Client: The target is a 3-hydroxyacyl-CoA dehydrogenase from Microbacteriaceae, possibly just one domain: MISFPAVVDILDTDQPFTEAQSILESLTLCVLEVLAGVRDLDQVARWVSEDVYHHLMQRVVLSARARQVKGERLIRPTFTIGRTVHSEPVPGVIEGVVIVHGKARTRAVALRLERLETRWRASAINVL

The starting nanobody, numbered sequentially along its chain, is: EVQLVESGGGLVQAGGSLRLSCAASGSIFSAYGMGWYRQAPGKQRVVVASISRRGLTWYSNSVKGRFTISRDNAKNTVYLQMNSLKPEDTAVYYCWLLDRDYDVYWGQGTQVTVSS

Structure prediction before any mutation:
């Protein structure tokens, strides 16, 4: 089991998120770990909308099928956060893009976060 | 190893209804979710509907309002109620299950044919 204490601590803290960049980067890493098969999808469930949860589940199903057909195994990824840009187009909404450097390639992850009571929840996540 | 067995397909006239069933050989309670894909002749598989472990449902736009996905954990079965069927719904329907080990299981497929 892979442990990511800093990321988990940010997502699981009772404290309100006060920094958009930290929220975007932490959720991005968690989502990429889910898509790579090394993080429990339900660990991110409270931080994403129902539609995002189903989108992630569908991505995992298609990825798992492709690995099964090709006989490939799960590979633990290593990620480095590159650049994060974000804006708050209206109060209670954060839109951002996180650049993530993996071993083989660099990816951009686009997120839309919406305020839900005392925390933020992703209403859209697109891994580009 | 989980086995999925689909049933309930067949030939139906446009406007009709069918109910697909997918019985699993083991408990589905802890799976991340189950769902249905369909594949029309010469086309790629497309997602039709899914239901998560918490019972939350999702539908593609082409079936929203006409199809209903549900599950019965005690019977280890997921269902797809298909109403107001159209010829474009003609396809082989496959159920799938994503387990907690990130293994996906697929059924054998069941043919649904909707005649005009």
């Amino acid at each position: 089991m892979i442990s990511f204490p800093a990321v988990v601590d940010i997502l699981d803290t009772d404290q309100p998120f006060t920094e958009a960049q930290s929220i975007l980067e932490s959720l991005t890493l968690c989502v990429l770990e889910v898509l790579a098969g090394v993080r429990d999808l339900d660990q991110v469930a409270r931080w994403v909308s129902e539609d995002v949860y189903h989108h992630l589940m569908q991505r995992v199903v298609l990825s798992a099928r492709a690995r099964q057909v090709k006989g490939e195994r799960l590979i633990r990824p290593t990620f480095t956060i590159g650049r994060t840009v974000h804006s708050e187009p209206v109060p209670g909404v954060i839109e951002g893009v996180v650049i993530v450097h993996g071993k083989a390639r660099t990816r951009a992850v686009a997120l839309r976060l919406e305020r839900l009571e005392t925390r933020w929840r992703a209403s859209a996540i697109n891994v580009l | 190893e989980v086995q999925l067995v689909e049933s309930g397909g067949g030939l139906v006239q446009a406007g009709g209804s069918l109910r697909l069933s997918c019985a699993a050989s083991g408990s589905i309670f802890s799976a991340y979710g189950m769902g249905w894909y369909r594949q029309a002749p010469g086309k790629q598989r497309v997602v039709v509907a899914s239901i998560s472990r918490r019972g939350l449902t999702w539908y593609s736009n082409s079936v929203k309002g006409r199809f209903t996905i549900s599950r019965d954990n005690a019977k280890n079965t997921v269902y797809l109620q298909m109403n107001s069927l159209k010829p474009e719904d003609t396809a082989v329907y496959y159920c799938w299950l994503l387990d907690r080990d990130y293994d996906v299981y697929w059924g054998q497929g069941t043919q649904v044919t909707v005649s005009s």

Where do they meet?

Consultant: On a mostly helical surface. The target presents an acidic patch at Asp40 and Asp42, flanking Leu41, then a helical stretch running from polar Glu50, His54 and Gln58 to hydrophobic Met57, Val60, Val61 and Leu62, and on to Arg65 and Gln68. Every structure and outcome here is computed, with no affinity measured.

Client: The first step is Leu98Glu + Tyr102Arg in the binder's CDR3. What happens?

Consultant: The predicted effect is strongly negative, with no reliable pose. Leu98 originally rests against target Val60 and Val61, while Tyr102 touches Val60 and hydrogen-bonds to the Arg39 and Leu41 backbone. Charges plausibly suit those greasy surfaces poorly. The starting design stays.

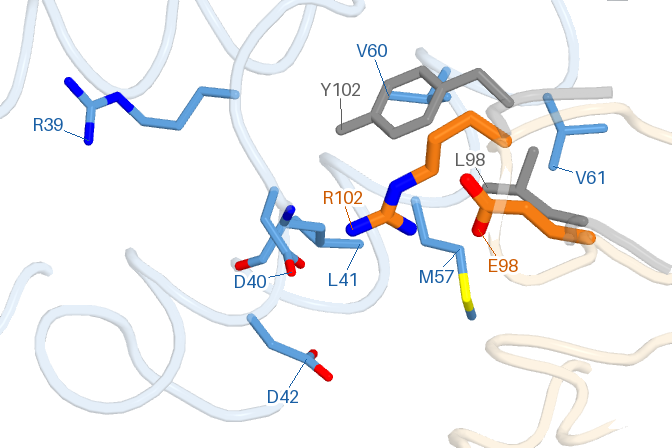
Leu98Glu + Tyr102Arg overlaid on the earlier pose near target Leu41, Val60 and Val61, with old side chains gray, new ones orange and target residues blue. Each close-up shows one of several predicted models, with close polar atoms joined by dashes; a bond that most other predictions lack is treated as absent in the text.

Client: And Gly33Asp + Ser50Leu + Leu98Ile?

Consultant: The modelled interface deteriorates sharply, leaving the placement uncertain. Leucine cannot reproduce Ser50's hydrogen bond to target His54, but the changes at Gly33, beside Met57, and at Leu98 could also contribute.

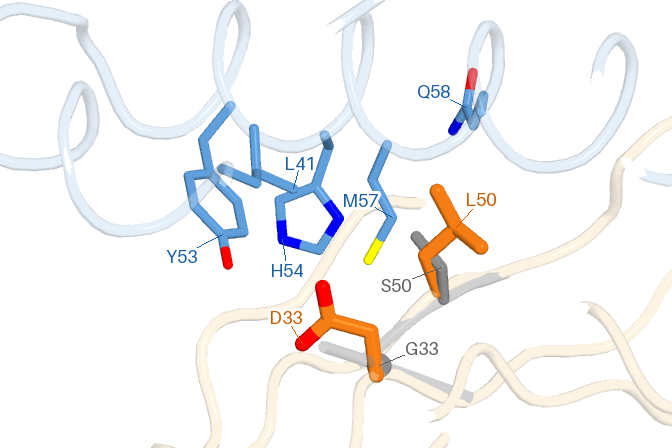
Ser50Leu + Gly33Asp overlaid on the earlier pose near target Tyr53, His54 and Met57.

Client: What about Arg53Pro + Thr57Tyr in CDR2?

Consultant: Predicted binding is reduced, and no dependable pose emerges. Proline forfeits Arg53's salt bridge to target Asp42 and restricts the backbone. Thr57 only grazes Glu50 and His54, so tyrosine's role is unclear.

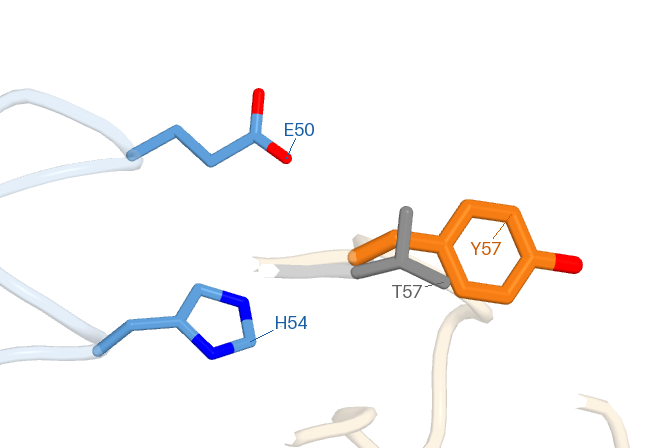
Thr57Tyr beside target Glu50 and His54.

Client: How does Tyr32Arg + Ser52Trp fare?

Consultant: It is heavily disfavored by the calculation and cannot be positioned confidently. In CDR1, Tyr32 lies across target Asp40, Leu41 and Asp42, where arginine seems chemically reasonable. Tryptophan may be too large for Ser52's place against Tyr53.

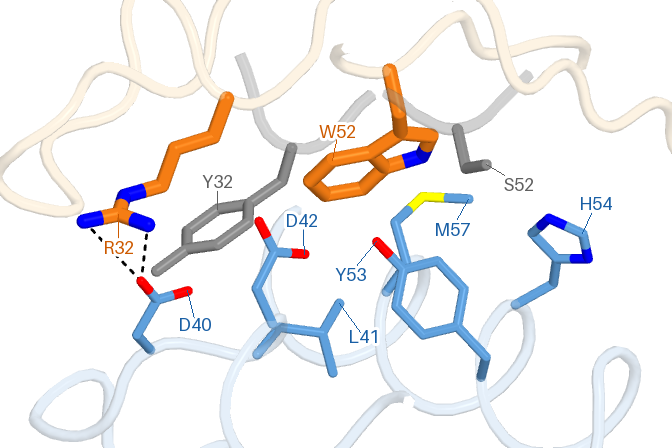
Tyr32Arg + Ser52Trp near target Asp40, Asp42 and Tyr53.

Client: Suppose Ser50Glu + Ser52Trp?

Consultant: Predicted binding is greatly reduced, again without a trustworthy pose. The recurring tryptophan supports the crowding idea, though it is never tested alone, and glutamate may overreach Ser50's short link to target His54.

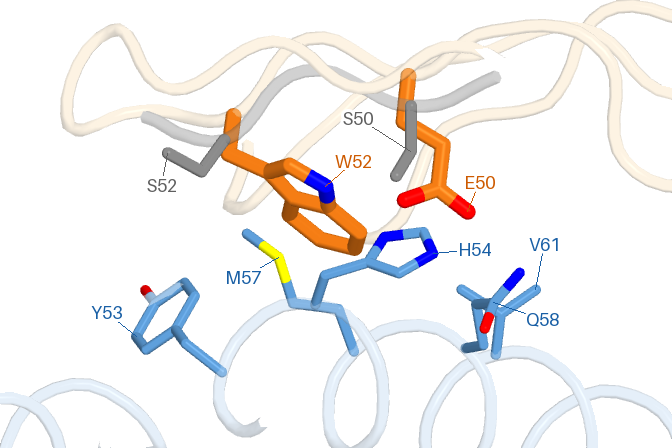
Ser50Glu + Ser52Trp near target Tyr53, His54 and Gln58.

Client: What does Ser30Asn + Val104Ala do?

Consultant: Predicted binding is essentially unchanged. Binder position 30 has no lasting contact either way. In CDR3, Ala104 trades valine's packing on target Ala64 and Arg65 for Val61, retaining the backbone hydrogen bond to Gln68. Neither replacement is kept at this step.

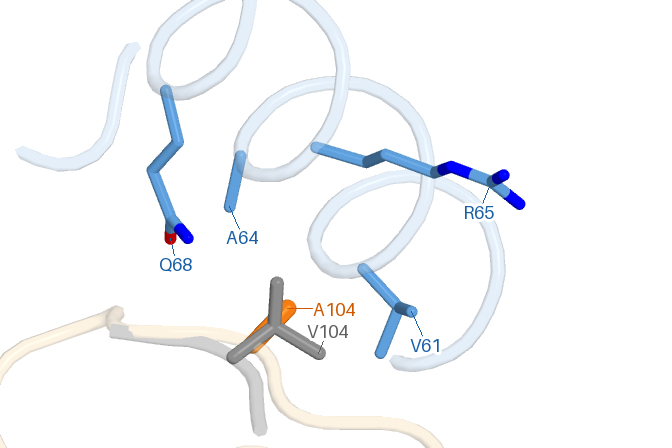
Val104Ala near target Val61, Ala64, Arg65 and Gln68.

Client: And Gly33Phe + Asp103Tyr?

Consultant: The effect is predicted to be strongly negative, and the pose becomes unreliable. The original residues only brush target Met57 and Gln68, respectively, so lost contacts explain little. A ring replacing glycine might lack room.

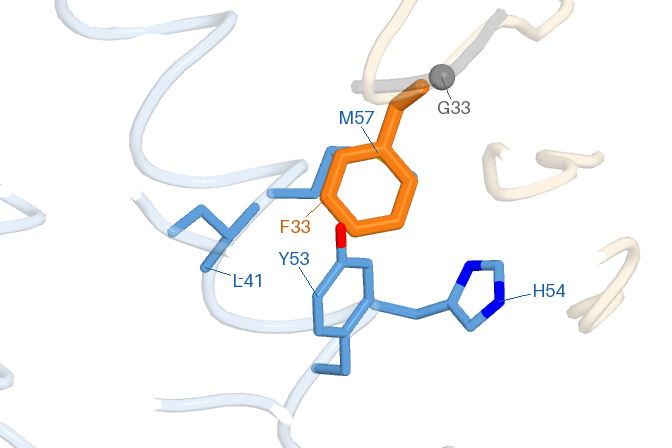
Gly33Phe overlaid on the earlier pose near target Tyr53 and Met57.

Client: What follows from Tyr32His + Gly33Glu + Leu98His?

Consultant: The calculation strongly disfavors it and settles on no clear arrangement. Tyr32's contacts at the acidic patch and Leu98's on the target valines are both disturbed. Polar histidine may suit those valines badly, but the causes are inseparable.

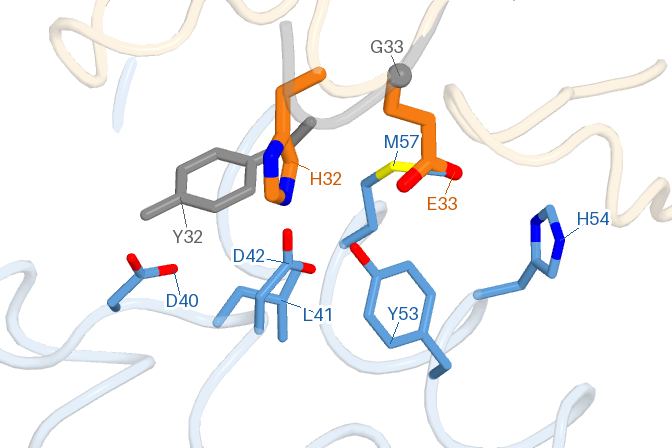
Tyr32His + Gly33Glu overlaid on the earlier pose near target Asp40, Asp42 and Met57.

Client: How about Tyr32Gly + Gly33Asp + Leu98Val?

Consultant: The predicted effect is roughly neutral. Gly32 gives up tyrosine's contacts and Val98 scarcely reaches target Val61, but Asp33 hydrogen-bonds to Tyr53 and nestles against Met57, perhaps compensating. Position 33 can therefore hold a side chain, at least beside Gly32. The starting design remains.

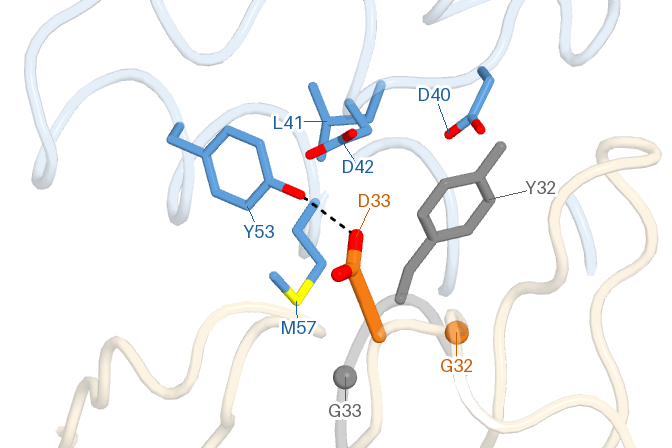
Tyr32Gly + Gly33Asp near target Asp40, Tyr53 and Met57.

Client: And Thr57Asp + Tyr102Trp?

Consultant: The modelled interface deteriorates badly, with no credible pose. Aspartate could be repelled by target Glu50, while tryptophan lacks Tyr102's hydroxyl and may fit poorly by the Arg39 and Leu41 backbone.

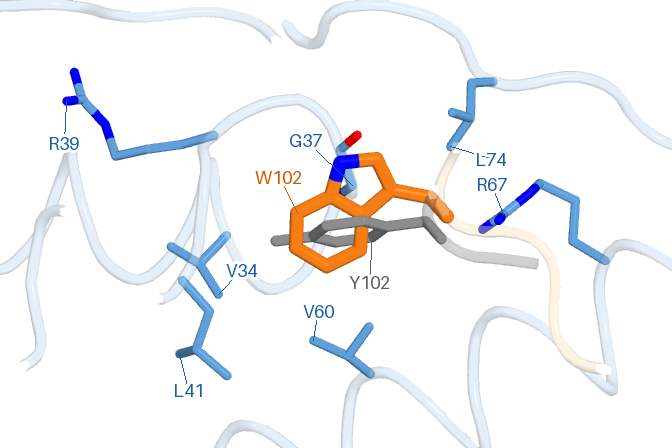
Tyr102Trp near target Gly37, Arg39, Leu41 and Val60.

Client: What of Tyr32Trp + Gly33Ala + Tyr102Met?

Consultant: Predicted binding falls steeply, and the docking is uncertain. Both tyrosines hydrogen-bond around target Leu41, so substituting greasier side chains may leave polar groups unpartnered. Alanine's share is unknown.

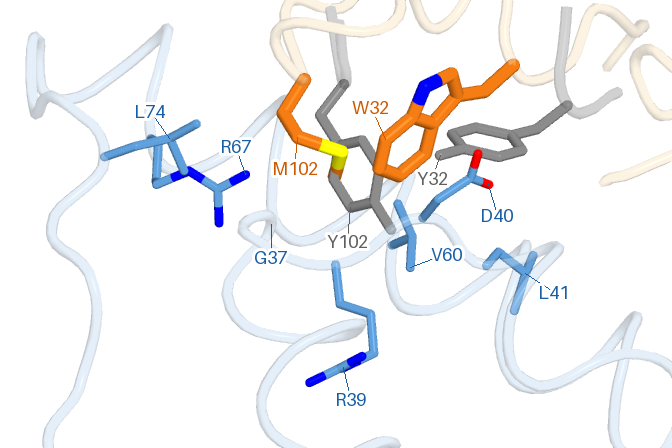
Tyr32Trp + Tyr102Met near target Arg39, Asp40 and Leu41.

Client: Now Tyr32Lys + Leu56Ser + Val104Ala?

Consultant: The modelled interface improves, making this the best design so far. Lys32 replaces tyrosine's packing and hydrogen bonds with a salt bridge to target Asp42. In CDR2, Leu56 leans on Glu50, whereas Ser56 hydrogen-bonds to Glu50 and His54, keeping the backbone bond to His54. Ala104 rests on Val61 and loses the Gln68 bond.

Elsewhere, binder Ser50 and Trp58 gain hydrogen bonds to Gln58 and His55, respectively, while Arg100 loses its bridge to Asp40. Better matching of charge and polarity is a plausible reason, though no replacement is isolated.

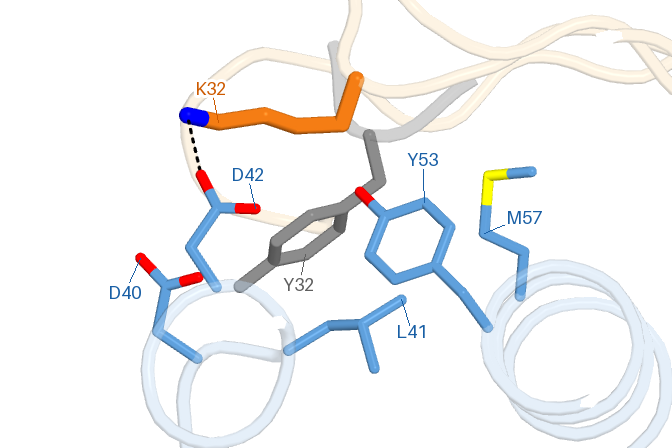
Tyr32Lys near target Asp40, Leu41 and Asp42.

Client: On that design, what does Ser52Asp + Arg54Lys do?

Consultant: The predicted effect is positive, and both carry forward. Ser52 by now only skims the helix, while Asp52 packs against target His54, despite lying near the similarly charged Glu50. Binder position 54 makes no persistent contact before or after. These contacts don't fully explain the gain.

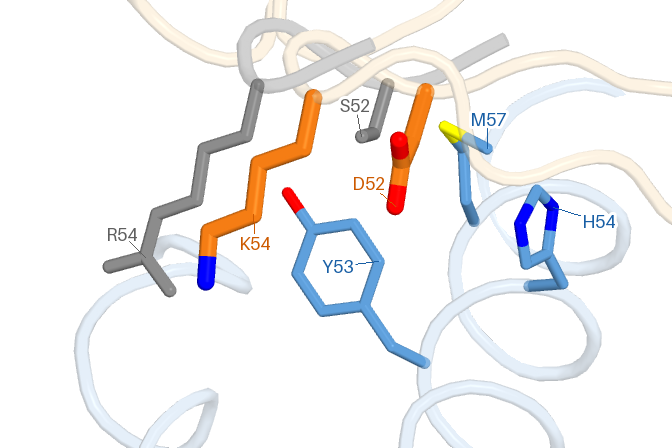
Ser52Asp + Arg54Lys near target Tyr53, His54 and Met57.

Client: And Ile51Pro alone?

Consultant: It is strongly disfavored, yielding no convincing pose, and is dropped. Ile51 hardly meets target His54 and Met57, so the likely cause is structural: proline removes a backbone hydrogen-bond donor and could distort the strand entering CDR2.

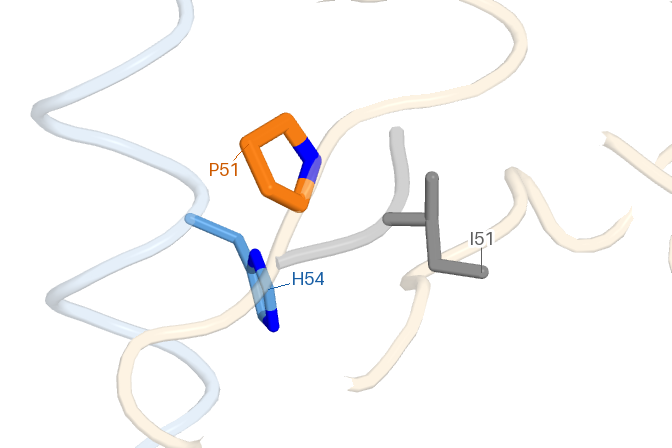
Ile51Pro near target His54.

Client: What about Tyr102Asn alone?

Consultant: Predicted binding is improved, giving a new best design so far. In this background, Tyr102 merely packs against target Asp40. Asn102 keeps that contact and adds a hydrogen bond to Leu41's backbone, while binder Lys32 gains packing on Leu41. The compact amide probably reaches that backbone more easily here.

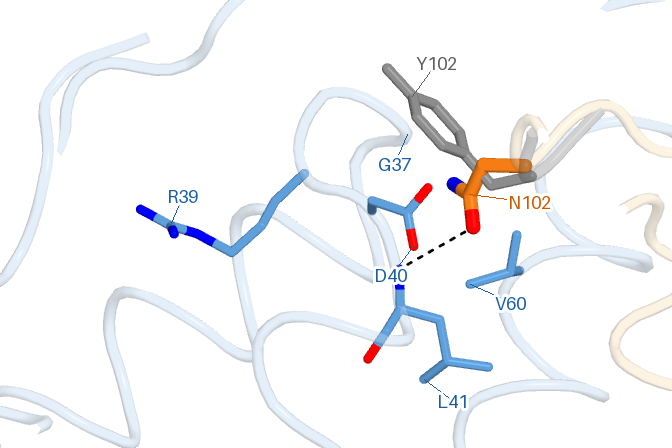
Tyr102Asn near target Arg39, Asp40 and Leu41.

Client: How does Lys32Arg + Asp52Glu compare?

Consultant: The predicted effect is negative, so neither is kept. Arg32 preserves the salt bridges Lys32 now makes to target Asp40 and Asp42, but loses the Leu41 packing. Glu52 adds contact with Tyr53 and remains near Glu50. With charges conserved, shape probably matters at one or both positions.

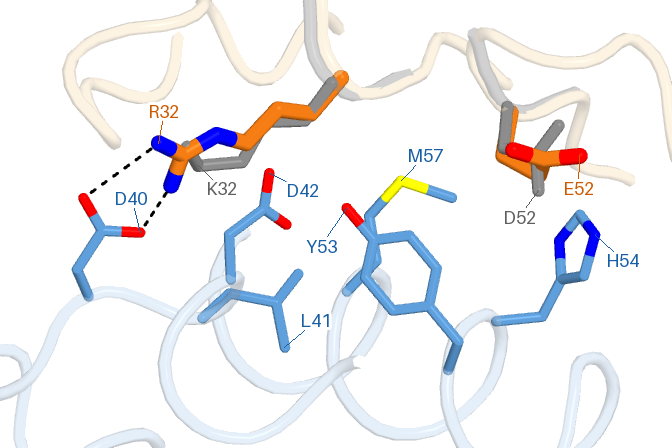
Lys32Arg + Asp52Glu near target Asp40, Leu41, Asp42 and His54.

Client: And Lys32Tyr + Asp52Asn + Asn102Tyr?

Consultant: The modelled interface deteriorates greatly. The returning tyrosines pack widely and hydrogen-bond to the target backbone around Leu41, and Asn52 sheds the like-charge pairing with Glu50. However, Lys32's salt bridges disappear, as does binder Tyr37's contact with Leu62. Those losses may matter, but the contacts hardly explain so large a drop.

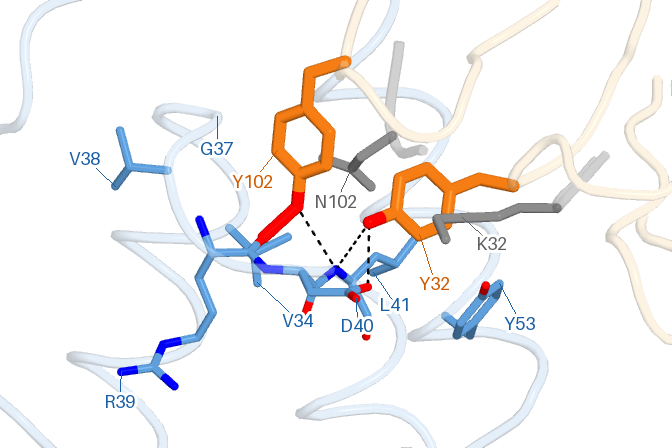
Lys32Tyr + Asn102Tyr near target Gly37, Arg39, Asp40 and Leu41.

Client: Which design is best overall?

Consultant: The one carrying Tyr32Lys + Ser52Asp + Arg54Lys + Leu56Ser + Tyr102Asn + Val104Ala. Its predicted interface is confident and far better than the start's.

Its sequence is: EVQLVESGGGLVQAGGSLRLSCAASGSIFSAKGMGWYRQAPGKQRVVVASIDRKGSTWYSNSVKGRFTISRDNAKNTVYLQMNSLKPEDTAVYYCWLLDRDNDAYWGQGTQVTVSS

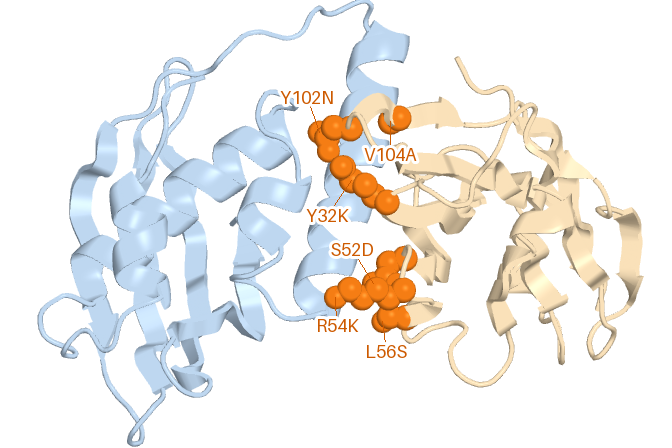
The whole final complex, with the target pale blue, the binder pale orange and side chains differing from the start as orange spheres.

Client: What does this target want from a binder?

Consultant: The predictions favor positive charge at its Asp40 and Asp42 patch, supplied by binder Lys32 and Arg53, with a compact hydrogen-bonding Asn102 beside Leu41's backbone. Only that asparagine's benefit is isolated. Around target His54 and Gln58, they favor small polar residues, namely Ser50, Asp52 and Ser56, alongside Trp58's ring.

The target's Met57, Val60, Val61 and Leu62 are covered by hydrophobic Trp96, Leu98 and Ala104, plus framework Tyr37 and Val47. Trp106 lies over Ala64, Arg65 and Gln68.

The calculations argue against proline at binder position 51. More tentatively, because these come in combinations, avoid bulk at 50 and 52, proline at 53, charged or polar residues at 98, and arginine, tryptophan or methionine at 102.